The target is hemerythrin from Clostridiaceae, possibly a single domain of the protein.

Target sequence: MIKWDEKFSCGIEVFDKQHQKLFEMIQQLHEEILKHKDNLYDNYDTINSIIAELKGYTLEHFKEEEEKMRQYGYSELLHHRVEHKKFIDKVQQLTKKDIDVDQIGITIEIVDFIASWIGNHILKTDMKYSEFLRQQGVQ

Starting nanobody, numbered sequentially along the chain: EVQLVESGGGLVQAGGSLRLSCAASGSISNIDIMGWYRQAPGKQRVVVASISITGNTDYSNSVKGRFTISRDNAKNTVYLQMNSLKPEDTAVYYCWLLTEDYDDYWGQGTQVTVSS

Co-folded model of the target and the binder:
């Protein structure tokens, strides 16, 4: 499971806090799946509630990043929005799979995708826009 | 409801040109990105070009320098000028748009066929 580390810091306080919160929510989801692995069906509402909260927080985080990029005229905002859309679509696809076939496997797949994507996105894509924003004086 | 209406596809000889257009109609607000994808027979749908409401553009490497995307924000219309066409450009071209709230919409697709 991915954990917050100094390498994920982009140097913009509000986004670092939001990224840390995302990692905490991913870890919470992972722990809830493990806690209930023998009875995911009976705990389906709890798991789905955590997934819904994570999706909502992620969307608001993306909107705040994009708003800041737009405010300062970041040239790669279009690429960023497309990348965010791909993530949203994939999460939506995974959360609508037929869980009657493999409820545990589908839930683990969701956690693994979200963790891997968020980590790679921060290290590769978010670092570029945050460097631009820091050069504009954003902290 | 939201509809994307494409036009301009057809058959053209290699080296020729086509201009695609796509108008968005219906109750849409906050359109941000409009663009074109294409799907060749037996292949996955891939991005060709996209353009933001502020005019920033992006092109796939296979079309850079040959295709030009543009938009008319007042008409909610996106255009793709395709020059120096190659047989490899043969595909169904799909209009696509993305709102600020991450809703997306697709056109029905228009066939572009480039003969050698």
């Amino acid at each position: 499971m991915i954990k917050w580390d100094e390498k994920f810091s982009c140097g913009i306080e509000v986004f670092d806090k939001q990224h840390q919160k995302l990692f905490e929510m991913i870890q919470q989801l992972h722990e809830e799946i493990l806690k209930h692995k023998d009875n995911l069906y009976d705990n389906y509402d709890t798991i789905n509630s955590i997934i819904a909260e994570l999706k909502g927080y992620t969307l608001e985080h993306f909107k705040e990043e994009e708003e800041k990029m737009r405010q300062y005229g970041y040239s790669e905002l279009l690429h960023h929005r497309v990348e965010h859309k791909k993530f949203i679509d994939k999460v939506q696809q995974l959360t609508k799979k037929d869980i009657d076939v493999d409820q545990i496997g589908i839930t683990i797949e969701i956690v693994d995708f979200i963790a891997s994507w968020i980590g790679n996105h921060i290290l590769k894509t978010d670092m570029k826009y945050s460097e631009f924003l820091r050069q504009q004086g954003v902290q | 409801e939201v509809q994307l209406v494409e036009s301009g596809g057809g058959l053209v000889q290699a080296g020729g040109s086509l201009r695609l257009s796509c108008a968005a109609s219906g109750s849409i607000s906050n359109i941000d990105i409009m663009g074109w994808y294409r799907q060749a027979p037996g292949k996955q749908r891939v991005v060709v070009a996209s353009i933001s409401i502020t005019g920033n553009t992006d092109y796939s490497n296979s079309v850079k320098g040959r295709f030009t995307i543009s938009r008319d924000n007042a008409k909610n219309t996106v255009y793709l000028q395709m020059n120096s066409l190659k047989p490899e450009d043969t595909a169904v071209y799909y209009c696509w748009l993305l709102t600020e709230d991450y809703d997306d919409y697709w056109g029905q697709g228009t066939q572009v066929t480039v003969s050698s």

All structures and binding outcomes described here come from computation, and none has been measured.

Trial 1. What does E100W + D104Y do to the starting nanobody? In its CDR3, E100 only grazes the target's K63 and R81, while D104 lies against K85 and forms a salt bridge with it, close to the like-charged D89.

Result: A large predicted loss. The variant has no reliable modelled placement on the target. Removing the charge pair with K85 may contribute, as may the bulk of two new aromatic rings. The starting nanobody remains the working design.

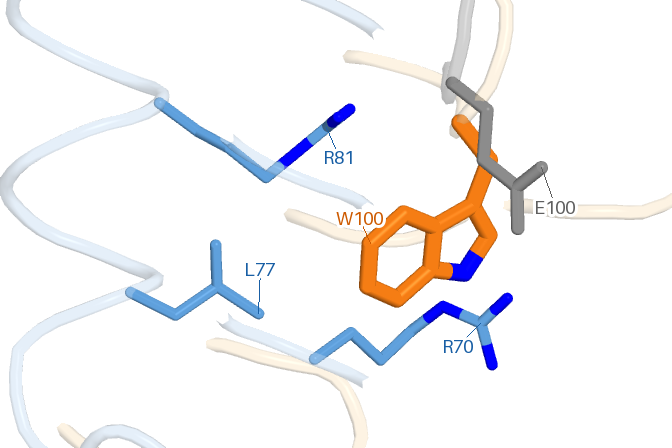
E100W near target R70, L77 and R81, with the old side chain in gray, the new one in orange and target residues in blue. Dashes in these pictures mark polar contacts in a single prediction; the description keeps to bonds found in a majority of the models.

Trial 2. How does L98Y + Y102I fare in CDR3? The binder's L98 rests against target K85. Its Y102 nestles among target L59, H84, K85 and I88, with a hydrogen bond to E66 and a backbone hydrogen bond to K85.

Result: The variant ranks far lower, and its position is uncertain. Isoleucine lacks tyrosine's reach and hydroxyl, while a ring at 98 could crowd K85. Either might be responsible.

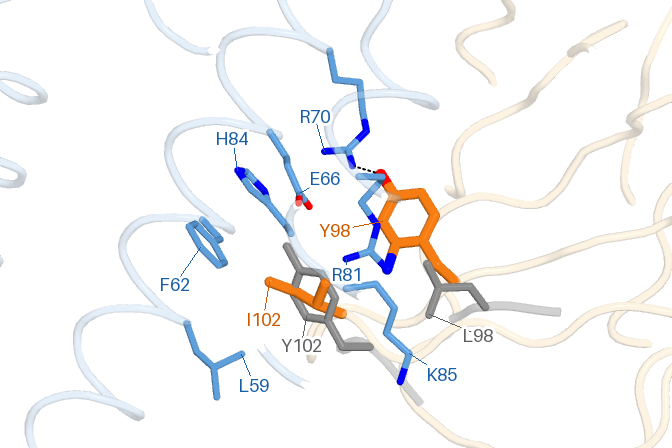
L98Y + Y102I, with target L59, E66, H84 and K85.

Trial 3. What follows from the conservative pair I33L + D58E? The binder's I33, in CDR1, touches target L78 and R81, and its D58, in CDR2, hydrogen-bonds to target H79.

Result: The pair is predicted to weaken binding, and no dependable pose emerges. Charge is unchanged, so altered branching at 33 or extra length at 58 may disturb the fit.

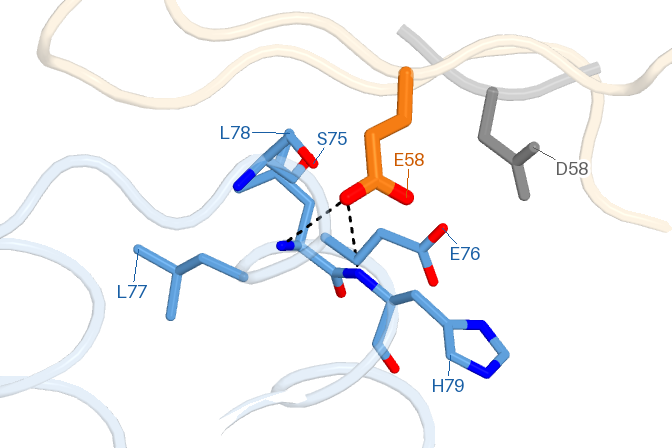
D58E beside target L77, L78 and H79.

Trial 4. What happens with S52T + D104Y? The binder's S52, in CDR2, just brushes target L78, and its D104 pairs with target K85.

Result: This variant is predicted to bind much more weakly, with no settled placement. It shares D104Y with trial 1, which casts suspicion on losing the salt bridge, though the substitution is not tested alone.

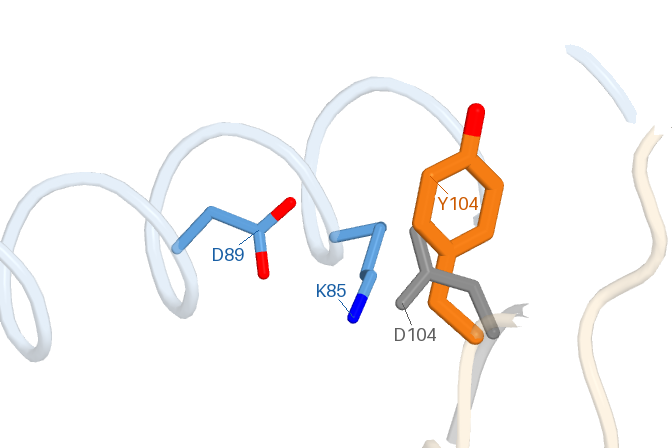
D104Y near target K85 and D89, with the variant laid onto the earlier design's pose.

Trial 5. What comes of replacing two acidic residues through D58H + E100I? The binder's D58 hydrogen-bonds to target H79, while its E100 makes only glancing contact with target K63 and R81.

Result: A predicted gain, and this becomes the working design. H58 gives up the bond to H79 and lightly touches L78, while the backbone of I100 hydrogen-bonds to R81. The binder's D32 no longer packs against R81. Isoleucine may help by settling the loop so that its backbone meets the arginine, but the two substitutions share the credit.

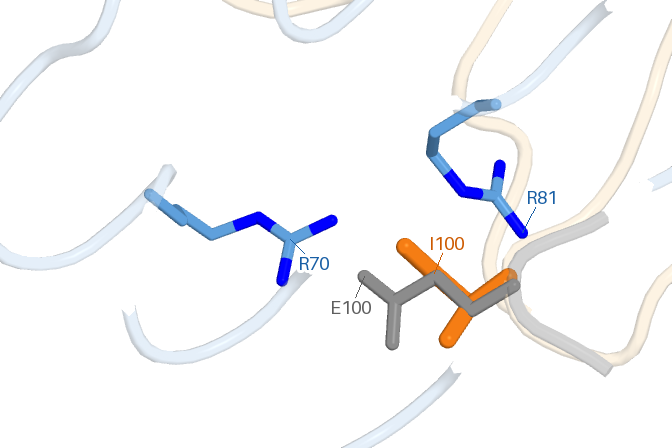
E100I beside target R70 and R81.

Trial 6. How does the working design respond to L98N + T99I? In CDR3, L98 leans on target K85, and the backbone of T99 hydrogen-bonds to target R81.

Result: It ranks far lower and cannot be placed with confidence. Asparagine offers less nonpolar surface to the lysine's hydrocarbon stem. Isoleucine could still make the backbone bond, so any harm at 99 may come through loop shape.

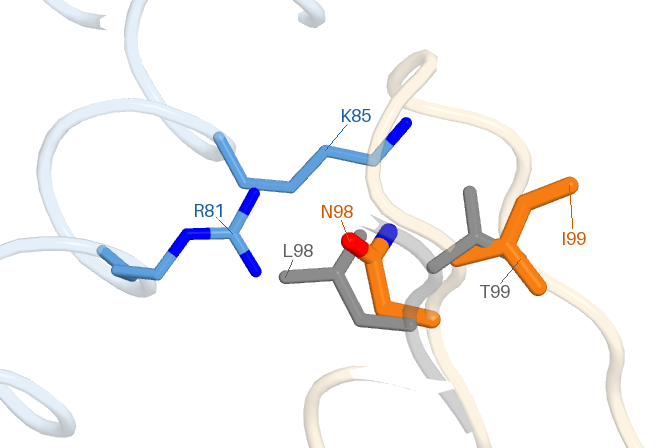
L98N + T99I near target R81 and K85, overlaid on the earlier design's pose.

Trial 7. What is the effect of S50L + S52M in CDR2? The binder's S50 sits against target L78, which its S52 only just reaches.

Result: The pair is predicted to strengthen binding and joins D58H + E100I in the working design. L50 keeps the contact with L78, M52 lies across both L77 and L78, and the binder's H58 now presses more fully against L78. Larger nonpolar side chains probably shield these leucines from water better than serines can.

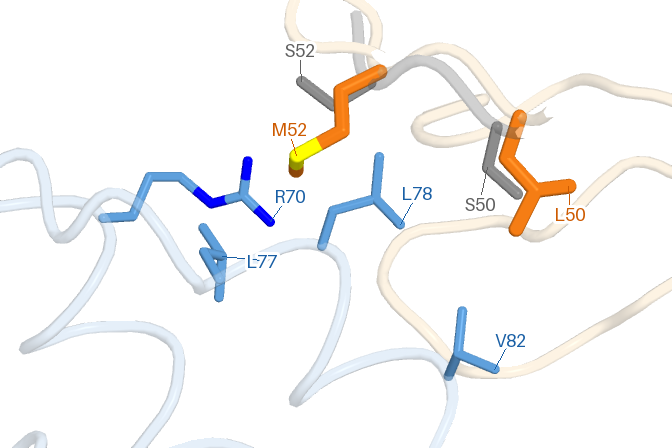
S50L + S52M, with target R70, L77, L78 and V82.

Trial 8. Where does M52T + Y102L lead? The binder's M52 covers target L77 and L78. Its Y102 now contacts target L59, K63, E66, H84, K85 and I88, retaining its hydrogen bonds.

Result: The variant ranks lower than the working design. T52 reaches L78 but not L77. L102 keeps L59, E66 and K85, including the backbone bond, but loses K63, H84, I88 and the hydrogen bond to E66. A new contact between binder L98 and target R81 does not compensate. Both replacements seem too short to fill their sites.

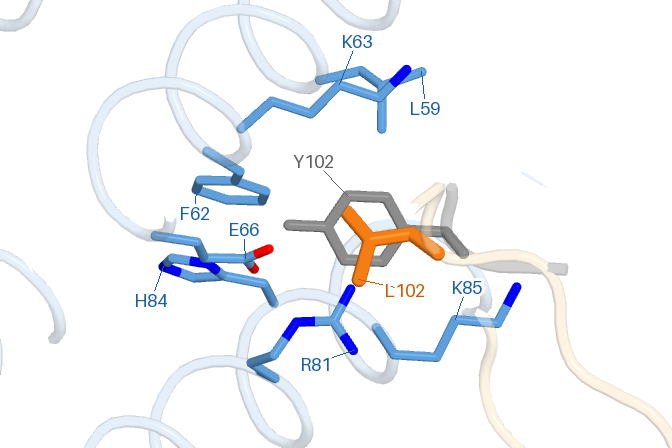
Y102L among target L59, K63, E66, H84 and K85.

Trial 9. What does D32K + Y102F change? In the working design, D32 of CDR1 forms salt bridges with target R70 and R81, and the hydroxyl of Y102 bonds to target E66.

Result: Binding is predicted to weaken sharply, leaving no trustworthy pose. Lysine would bring a positive charge toward the arginines, and phenylalanine cannot hydrogen-bond to E66 through its side chain. Their effects cannot be separated.

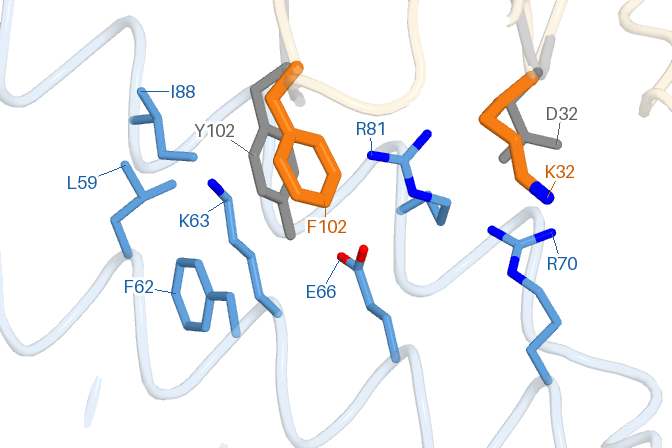
D32K + Y102F near target E66, R70 and R81, superimposed on the earlier design's pose.

Trial 10. How do the aromatic substitutions M52F + D104Y compare with the working design? The binder's M52 spans target L77 and L78, and its D104 is paired with target K85.

Result: A large predicted loss, with the placement unresolved. D104Y has already appeared in similar losses, so this says little about whether phenylalanine suits position 52.

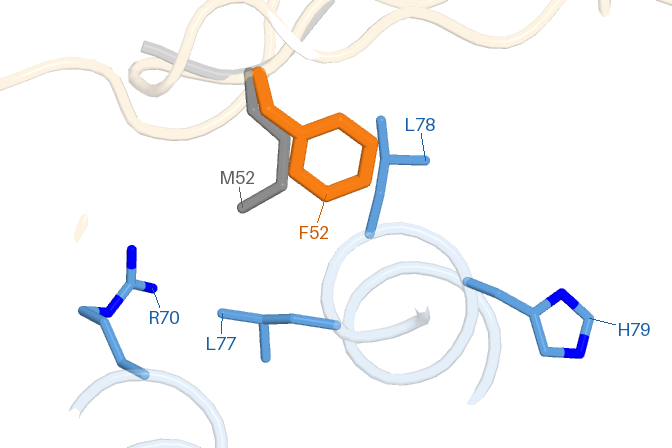
M52F beside target L77, L78 and H79, laid onto the earlier design's pose.

Trial 11. What if Y102E + D104G is made in CDR3? The binder's Y102 bonds to target E66 amid its broad packing, and its D104 supplies a counter-charge to target K85.

Result: The variant ranks far lower and has no convincing pose. Glutamate would put an acid near E66, while glycine removes the salt bridge and may loosen the loop.

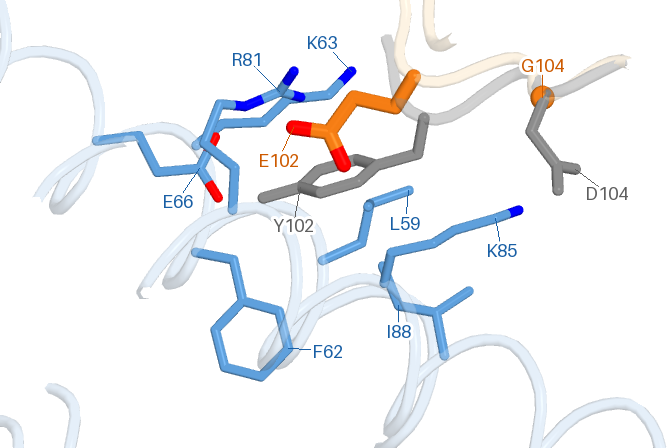
Y102E + D104G near target E66, R81 and K85, shown in the earlier design's pose.

Trial 12. What is the outcome of D32G + Y102F? The binder's D32 engages target R70 and R81, while its Y102 hydrogen-bonds to target E66.

Result: Much weaker binding is predicted, again without a clear placement. Unlike trial 9, this adds no positive charge, so repulsion is not needed for such a loss. The missing carboxylate, the missing hydroxyl or both could account for it.

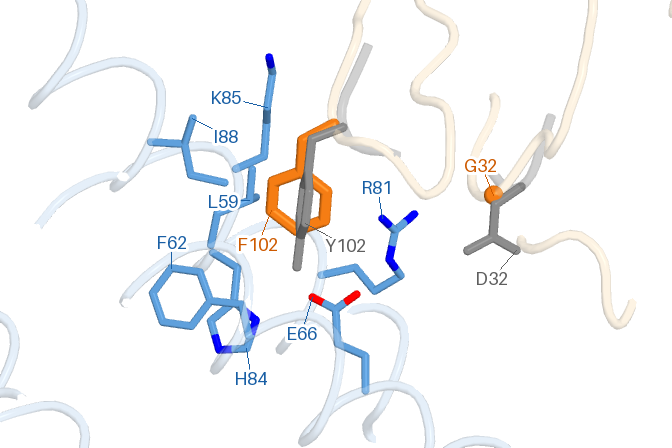
D32G + Y102F near target E66, R81 and K85, overlaid on the earlier design's pose.

Trial 13. How does D32E + D104Y turn out? Both binder aspartates make salt bridges, D32 with target R70 and R81 and D104 with target K85.

Result: The pair ranks far lower, and its pose is in doubt. Glutamate preserves the charge at 32, but its effect cannot be judged alongside D104Y, which has accompanied a large predicted loss with every partner.

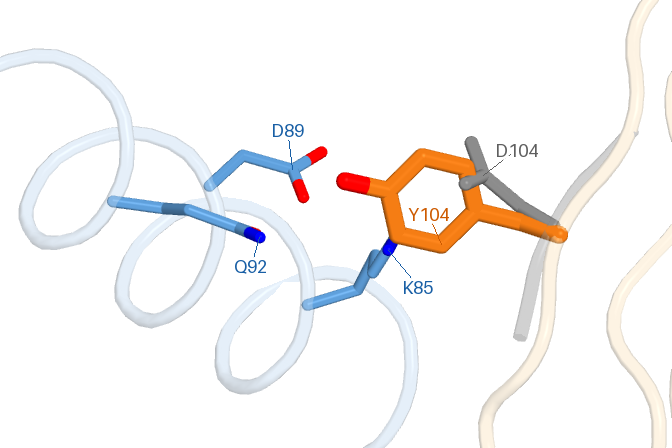
D104Y near target K85, D89 and Q92, superimposed on the earlier design's pose.

Trial 14. What does D32A + M52I bring? The binder's D32 pairs with target R70 and R81, and its M52 lies over target L77 and L78.

Result: A large predicted loss, although the complex can still be modelled. A32 touches R81 but cannot form salt bridges, and I52 contacts only L78. The backbone bonds from binder T99 and I100 to R81 also disappear. This suggests that D32 may hold the arginine in place for CDR3, though M52I could contribute.

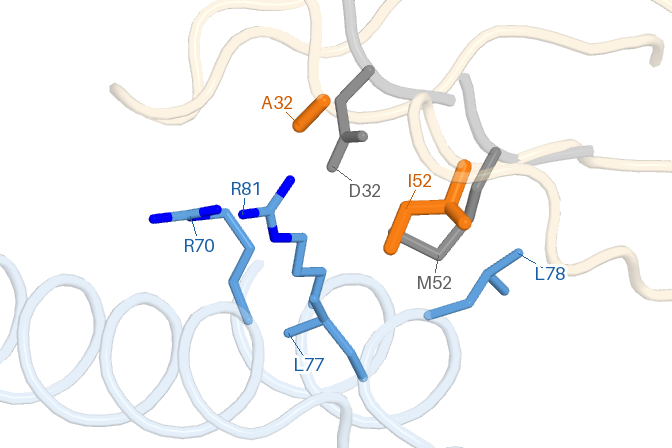
D32A + M52I, with target R70, L77, L78 and R81.

Trial 15. What happens when M52W + Y102W enlarges two side chains? The binder's M52 meets target L77 and L78, and its Y102 sits among target L59, K63, E66, H84, K85 and I88.

Result: This variant is predicted to bind far more weakly, and no reliable arrangement is found. Tryptophan may be too bulky at either site, and it lacks the hydroxyl that bonds to E66.

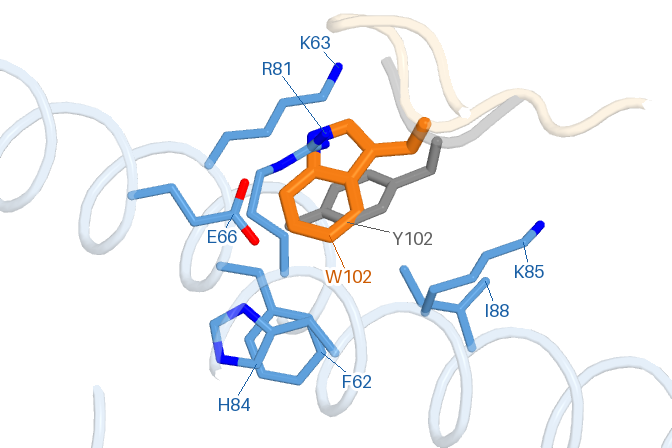
Y102W near target E66, H84, K85 and I88, laid onto the earlier design's pose.

Trial 16. How does I33L + W96Q affect the interface? In the working design, I33 only skims target L78, R81 and V82, and W96, at the base of CDR3, lightly touches target K85.

Result: It ranks far lower. L33 settles against L78, while Q96 makes no consistent target contact. The binder's L50 loses L78, and its Y102 loses the backbone bond to K85. The original residues may therefore support their neighbours despite having little direct contact themselves.

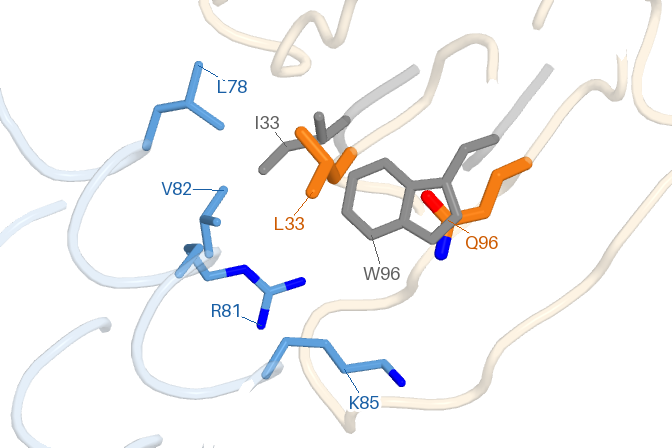
I33L + W96Q, with target L78, R81, V82 and K85.

Trial 17. What does I100Y + Y102E do in CDR3? The backbone of binder I100 bonds to target R81, and binder Y102 combines extensive packing with bonds to target E66 and K85.

Result: The pair is predicted to weaken binding. Y100 trades the backbone bond for packing and a hydrogen bond with R70. E102 keeps the backbone bond to K85 and gains a salt bridge with R81, which binder L98 now also touches. However, E102 sits near the like-charged E66 and loses tyrosine's packing, which probably outweighs the new contacts.

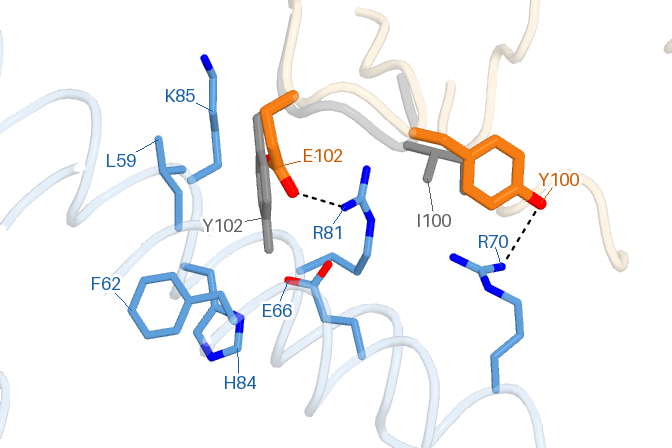
I100Y + Y102E among target E66, R70, R81 and K85.

The best design overall is the working design from trial 7, carrying S50L + S52M + D58H + E100I. It ranks far higher than the starting nanobody, and its predicted interface is moderately confident.

Final sequence: EVQLVESGGGLVQAGGSLRLSCAASGSISNIDIMGWYRQAPGKQRVVVALIMITGNTHYSNSVKGRFTISRDNAKNTVYLQMNSLKPEDTAVYYCWLLTIDYDDYWGQGTQVTVSS

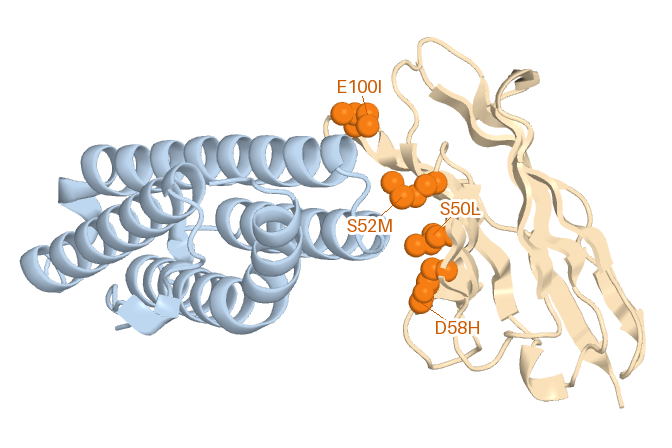
The whole final complex, with the target in pale blue, the binder in pale orange and the side chains that differ from the start as orange spheres.

What does this target want from a binder? Substitutions were always paired, so preferences at single positions are inferences. On this largely helical face, the predictions favor nonpolar cover for target L77 and L78, supplied by binder L50 and the long, flexible M52, with H58 alongside. They also favor acids opposite the target's basic residues: D32 for R70 and R81, D101 for K63, and D104 for K85 despite the nearby D89. Position 101 was never varied.

In CDR3, the predictions favor tyrosine at 102, where the ring packs among target L59, K63, H84, K85 and I88 and the hydroxyl reaches E66. Binder L98 offers a nonpolar surface to K85, while T99 and I100 present their backbone to R81.

The predictions argue against removing the charge at binder 32 or 104, replacing Y102, or shortening M52. They also suggest keeping I33 and W96, whose light contacts may understate their role in supporting the interface.